# Designing a minibinder against a Clostridia Spo0A homolog

The target is a stage 0 sporulation protein A homolog from Clostridia.

Target sequence: MLNNKKILIVEDSRTIRLQIKIMLEHEGATVVEAGSEWGMLSKIEEFGIAVDLIIMDLVLHNEDGLKLIENLKMNPKYNNIPIIILTEKVALDSILEAKKLSIKCYLKKPVKKLELINRINSVLNISDIEA

Starting binder: SRERLILDAMDDFVDAIVDQGRPPEDAVNDFLDALEELGLSLEEQKLLMQRAFTSVFDTYEENGDTEPDADRKVNRVYRAALRVLARRAAR

Here is the predicted structure of the unmutated complex.
Amino acid sequence: MLNNKKILIVEDSRTIRLQIKIMLEHEGATVVEAGSEWGMLSKIEEFGIAVDLIIMDLVLHNEDGLKLIENLKMNPKYNNIPIIILTEKVALDSILEAKKLSIKCYLKKPVKKLELINRINSVLNISDIEA
Amino acid sequence: SRERLILDAMDDFVDAIVDQGRPPEDAVNDFLDALEELGLSLEEQKLLMQRAFTSVFDTYEENGDTEPDADRKVNRVYRAALRVLARRAAR
Repeated sequence: MLNNKKILIVEDSRTIRLQIKIMLEHEGATVVEAGSEWGMLSKIEEFGIAVDLIIMDLVLHNEDGLKLIENLKMNPKYNNIPIIILTEKVALDSILEAKKLSIKCYLKKPVKKLELINRINSVLNISDIEA
Repeated sequence: SRERLILDAMDDFVDAIVDQGRPPEDAVNDFLDALEELGLSLEEQKLLMQRAFTSVFDTYEENGDTEPDADRKVNRVYRAALRVLARRAAR
């Protein structure tokens, strides 16, 4: 259960965003959506949204998702927000780059609900918060 | 009033991007010049620019764009603004 978690989905495909949103809301999460770098920053900066986790596609139209993640990690305000990469891209170089950026999890699309929820629970260390 | 002049500058920026189709960097420069002339600090200029991007997004959606299309179009303007701000900081 993801009650009280605010999860930002950064994905330019409306269909994929909706599929993921439904999975997460069914588990009790509050879901915020963005389709671009501007959209993402808009949701987490000046519009009053605190996020516990970002789920991000590496391919955002003409943007490189790894560069966007690098920029987030350089900002002290956001550098501690966990990121799960969810993408069709499977190149080994992309995985190695994600590991250099301390990315918690890399998942390939299409993703099943159980796999996504289990990975989110692991990244957020939810079993520890009951103590 | 100063507040009214700020709102006019924001409306002019939205119109320049959405209706006139001006190059985003030119529209951003004109907007920042107007805010600077009104005596606004750089921090105030950045805050108002963020609000102006939201207005551009809303206007694209009101004009019939889907959310992904509006997001993409505003992102292009946002990235142009980053380039303009970098150039102005270097002067």

All the structures and binding effects here are a model's predictions, not laboratory measurements.

## Q50L + F53L + L82K + R87A

The starting binder has no reliable placement on the target, so these four residues have no known partners. For the combined swaps, the model expects binding to rise, and this candidate becomes the current lead.

L50 now rests against target L41, L53 leans on target W38, and K82 forms a salt bridge with target E37. A87 makes no lasting contact. Hydrophobic packing plus a charge pair plausibly anchors the binder, though no single swap can take the credit.

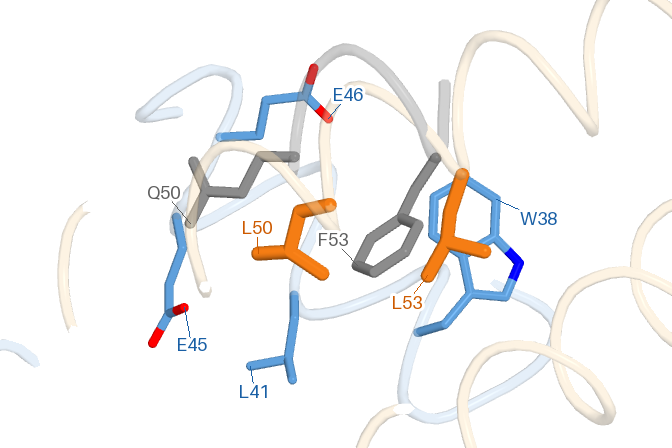
Q50L + F53L near target W38, L41, E45 and E46, with old side chains gray, new ones orange and target residues blue. The close-ups each come from a single predicted structure, whose polar contacts are dashed; the text goes by what most predictions agree on, which may be fewer bonds.

## R79H

Binder R79 only grazes target E63. The predicted outcome of R79H is a gain in binding, so the swap stays.

Histidine sits against E63 and hydrogen-bonds to it, although binder L50 slips off target L41. The shorter side chain probably meets this glutamate at a better distance.

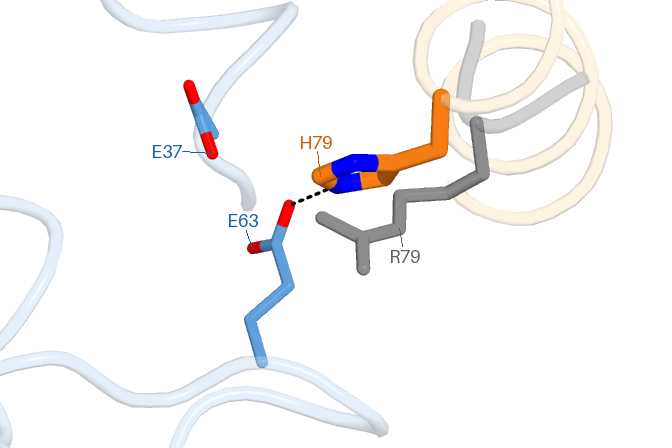
R79H beside target E37 and E63.

## K46R

Binder K46 has no consistent partner on the target. K46R is expected to strengthen the complex, and it joins the current lead.

R46 forms a salt bridge with target E45. The charge is unchanged, so arginine's longer reach and broader tip are the likely advantage.

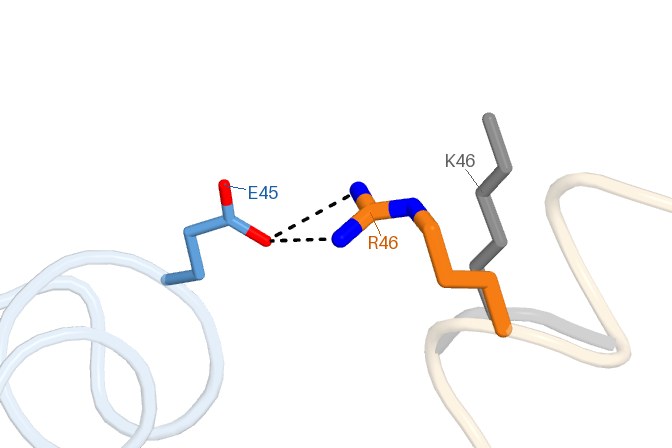
K46R beside target E45.

## P68Q + V77I + R83E

Binder P68 lies against target R14, while V77 and R83 make no stable target contact. The modelled effect on binding, judged against the current lead, is an improvement. All three carry forward.

Q68 hydrogen-bonds to the backbone of target D12, and binder R72 gains a salt bridge to that same aspartate. Binder H79 loses its packing against target E63, and I77 and E83 remain unengaged. The new hold on D12 may explain the gain, but these swaps are not tested separately.

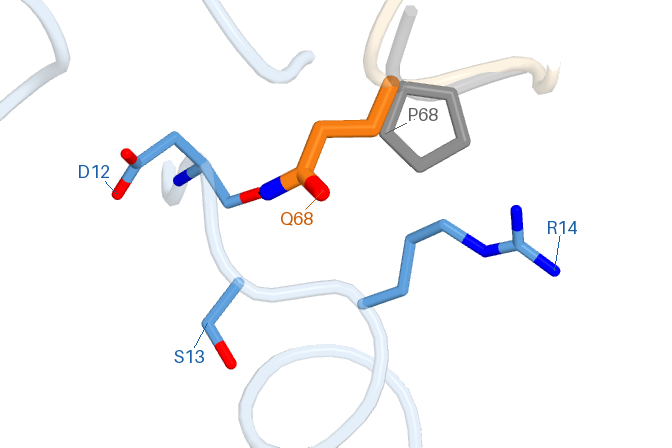
P68Q near target D12, S13 and R14.

## N75S + H79Y

Binder N75 nestles against target S36 and W38, hydrogen-bonding to the W38 backbone and to E63. Binder H79 also bonds to E63. Swap in this pair and the model predicts a weaker binder, so both are dropped.

Y79 hydrogen-bonds to target E37 and E63, but S75 only brushes its neighbors, and binder Q68 and R72 lose their links to target D12. New contacts from binder L50 and T54 apparently cannot compensate. Serine may be too short to replace asparagine's network.

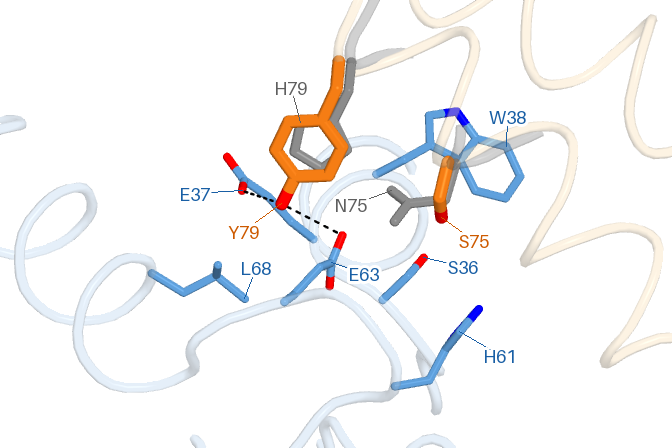
N75S + H79Y among target S36, E37, W38, H61, E63 and L68.

## T54G + D71E

Binder T54 hydrogen-bonds to target E46, and binder D71 to target S36. Here the model expects binding to rise, and the pair enters the current lead.

G54 just skims target W38. E71 keeps the S36 bond, adds bonds to the backbone of target G35 and S36, and fits against both residues and W38. Glutamate's extra carbon likely brings that loop within reach.

Elsewhere, binder R51 pairs with target E46, L50 returns to target L41, and Q68 adds a bond to target D12. Removing the threonine may help these settle.

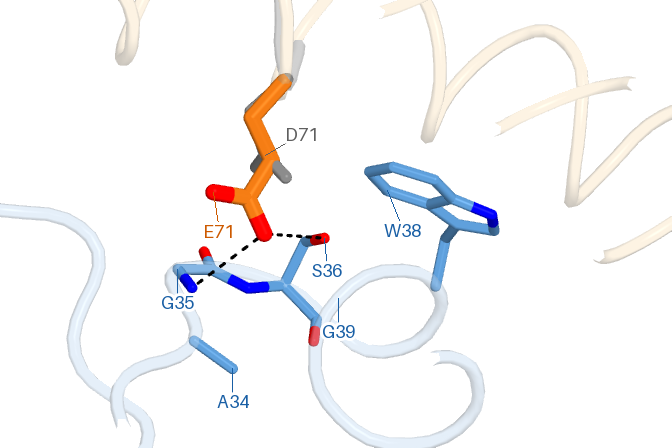
D71E near target A34, G35, S36, W38 and G39.

## R46A + L50M

Binder R46 pairs with target E45, and L50 covers target L41. The computed outcome is a large loss of binding, and neither swap is kept.

A46 holds nothing, M50 shifts to target W38, and binder R51 lets go of target E46. Losing both salt bridges to this acidic patch probably outweighs the new contacts, which include one between binder E67 and target K43.

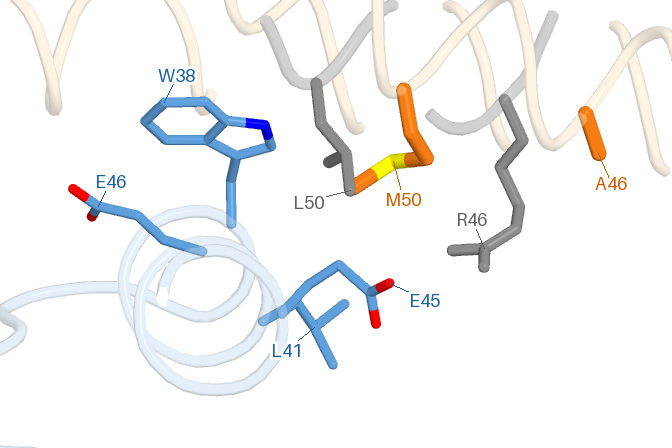
R46A + L50M near target W38, L41, E45 and E46.

## L50V + R72A + Y78A + K82Y

Binder L50 touches target L41, while R72 pairs with target D12 and rests on H61. Binder Y78 spans target E37, W38 and L41, hydrogen-bonding to E37, which also pairs with binder K82. These swaps are expected to weaken the complex sharply, and they are discarded.

The model can no longer place the binder with confidence. Stripping two salt bridges and a central aromatic ring at once is presumably too much.

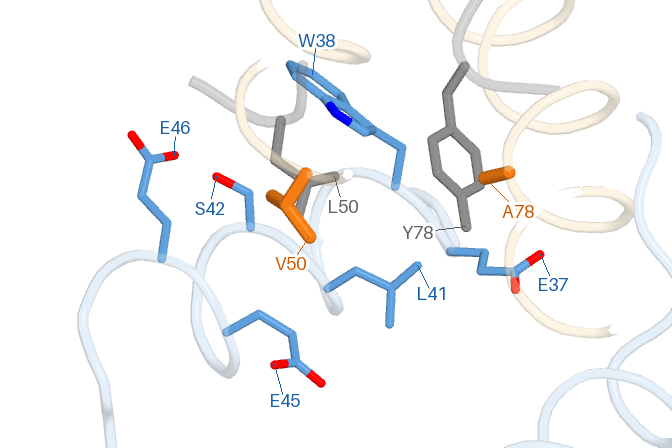
L50V and Y78A near target E37, W38, L41, S42, E45 and E46.

## L50Y + R51E + Q68L + Y78K

Binder L50 and Y78 share target L41, with Y78 also on E37 and W38. Binder R51 pairs with target E46, and Q68 bonds to target D12. The predicted effect is a steep reduction in binding, so the current lead stands.

No dependable pose emerges, leaving the cause uncertain. E51 could repel target E46, and leucine's side chain cannot supply glutamine's hydrogen bonds.

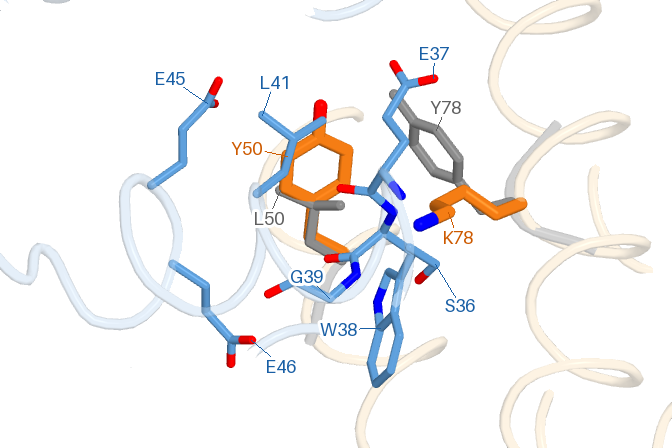
L50Y and Y78K, overlaid on the current lead's pose, near target S36, E37, W38, G39, L41, E45 and E46.

## L50N + R51Q + R72M + V74A

Binder L50 and V74 contact target L41 and W38, respectively. Binder R51 pairs with target E46, and R72 with target D12 while touching H61. With these swaps, the binder ends up far weaker in the model, and all four are set aside.

M72 and A74 still touch H61 and W38, but N50 only grazes target E45 and Q51 finds no lasting partner. Two missing charge pairs and the lost L41 contact are the likely costs.

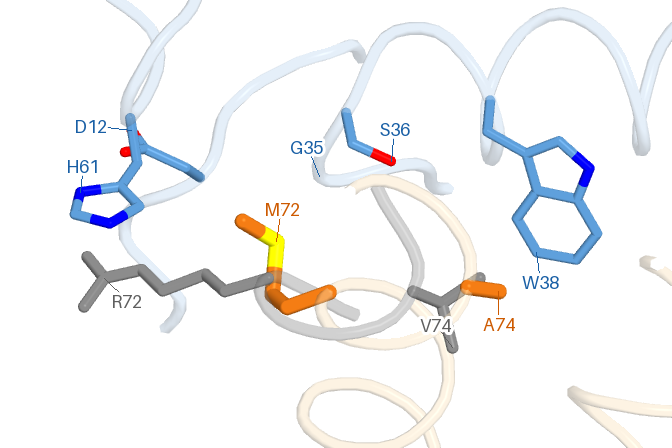
R72M and V74A near target D12, G35, S36, W38 and H61.

## E71S

Binder E71 hydrogen-bonds to target G35 and S36 and lies against W38. For E71S, the model expects binding to fall steeply, so glutamate stays.

Serine scarcely reaches G35 and S36. Together with the earlier move away from aspartate, this suggests that the position needs length as well as polarity.

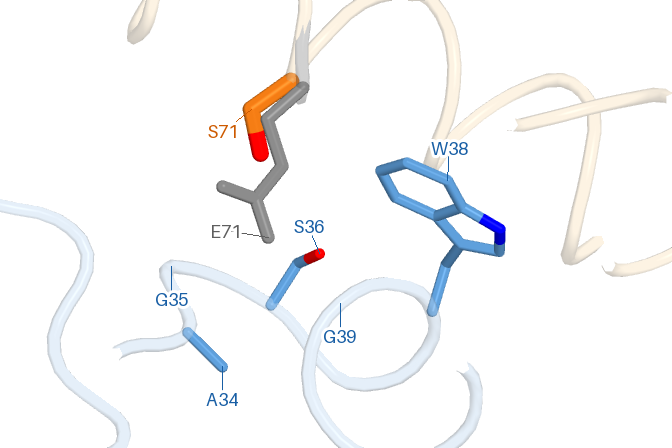
E71S near target A34, G35, S36, W38 and G39.

## R46F + V74F + Y78F

Binder R46 pairs with target E45, V74 touches target W38, and Y78 bonds to target E37 while covering W38 and L41. The predicted outcome is a major loss of binding, and the trio is rejected.

The binder has no convincing placement. Phenylalanine offers neither R46's charge nor Y78's hydroxyl, and it may crowd W38 at position 74. Their separate effects are unknown.

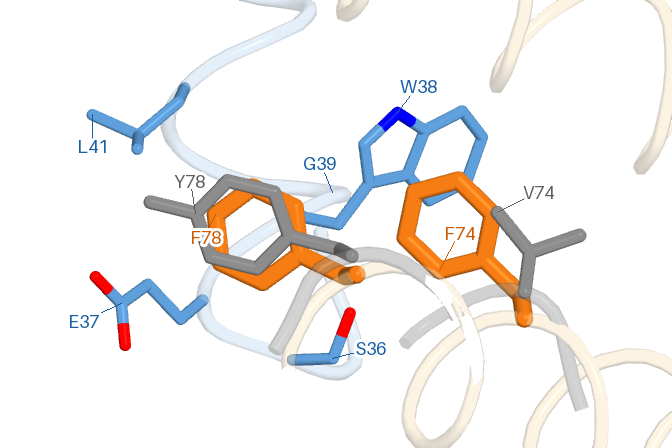
V74F and Y78F, overlaid on the current lead's pose, near target S36, E37, W38, G39 and L41.

## R51S

Binder R51 lies along target E46 and forms a salt bridge with it. R51S is expected to weaken the complex greatly and is not adopted.

Serine still hydrogen-bonds to E46, but a small neutral group seems a poor substitute for arginine's charge and packing.

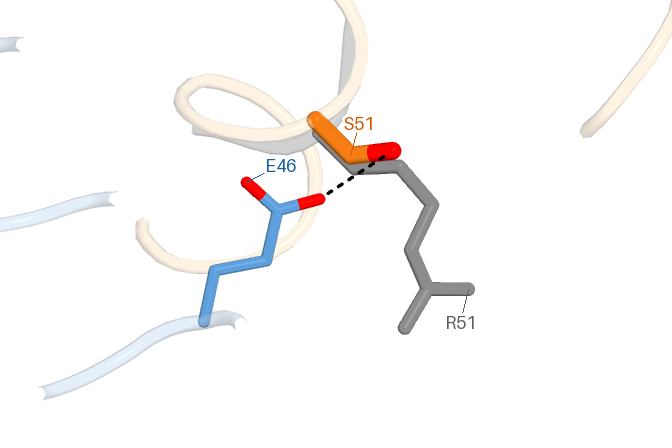
R51S beside target E46.

## L53Y

Binder L53 leans on target W38. Against the current lead, the modelled effect of L53Y is a large reduction in binding, so leucine remains.

Tyrosine also touches W38, and binder E71 gains a bond to that tryptophan. However, E71 loses its bond to the target G35 backbone, and binder Q68 loses its bonds to target D12. The bulkier ring may nudge the binder out of position.

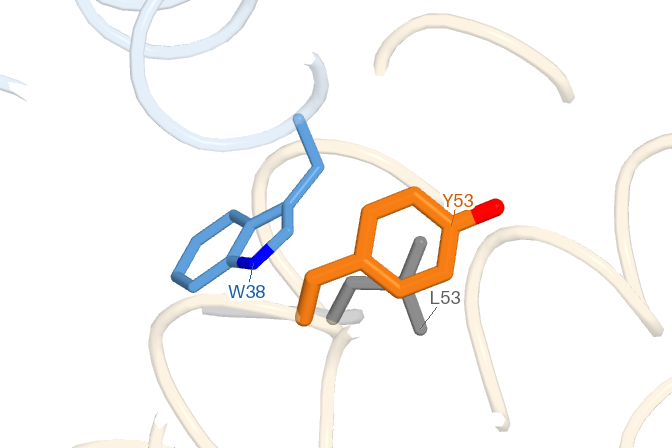
L53Y beside target W38.

## H79R

Binder H79 hydrogen-bonds to target E63. Swap arginine back in and the prediction is a much weaker binder, so histidine is retained.

R79 bonds to the backbone of target N62 instead, and binder Q68 loses one bond to target D12. As with R79H, fit appears to matter more here than positive charge.

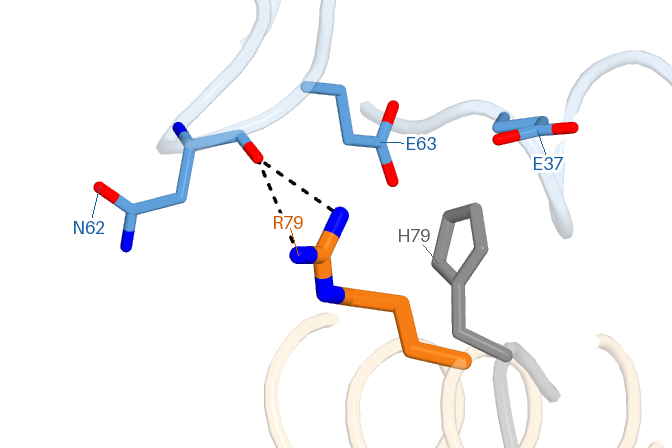
H79R near target E37, N62 and E63.

## L50D

Binder L50 sits against target L41. For L50D, the model expects binding to fall sharply, and the swap is left out.

D50 makes no stable contact, and binder R46 and R51 lose their salt bridges to target E45 and E46. Aspartate probably suits neither the greasy L41 nor the nearby acids, and a few contacts gained elsewhere do not offset that.

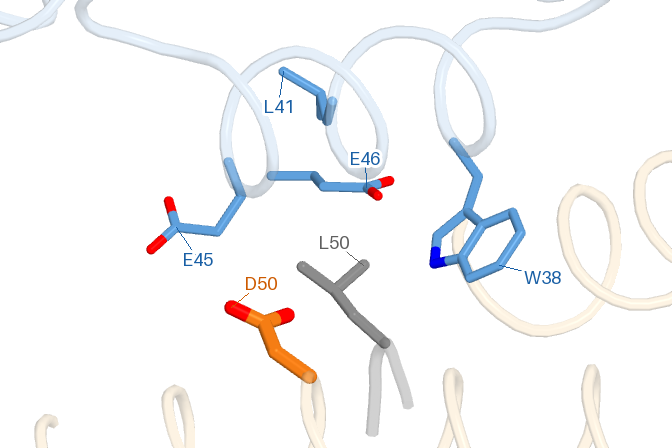
L50D near target W38, L41, E45 and E46.

## The best design

The T54G + D71E candidate is the best overall, with a confidently modelled interface and far better predicted binding than the start. It carries K46R + Q50L + F53L + T54G + P68Q + D71E + V77I + R79H + L82K + R83E + R87A.

Final binder: SRERLILDAMDDFVDAIVDQGRPPEDAVNDFLDALEELGLSLEEQRLLMLRALGSVFDTYEENGDTEQDAERKVNRIYHAAKEVLAARAAR

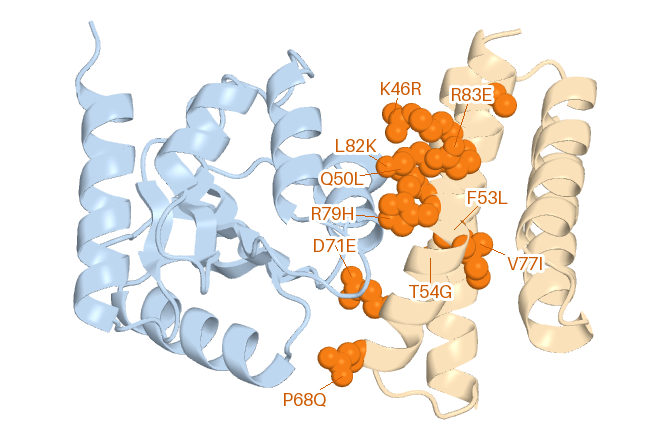
The final complex, with the target pale blue, the binder pale orange and changed side chains as orange spheres.

## What this target wants

The predictions favor a hydrophobic center over target W38 and L41, supplied by binder L50, L53, F57, V74 and Y78. Leucine fares best among the residues tried at 50 and 53.

Around that center, they favor complementary charges. Binder R46, R51, R72 and K82 meet target E45, E46, D12 and E37, respectively, while binder E67 meets target R17. Polar side chains of the right length complete the interface: binder Q68 at target D12, E71 at the target G35–S36 loop, N75 at target W38 and E63, H79 at target E63, and Y78's hydroxyl at target E37.

Single swaps argue against an acid at binder position 50, serine at 51 or 71, tyrosine at 53 and arginine at 79. The case for preserving R72, V74, N75 and Y78 is less direct, since they change only alongside other residues.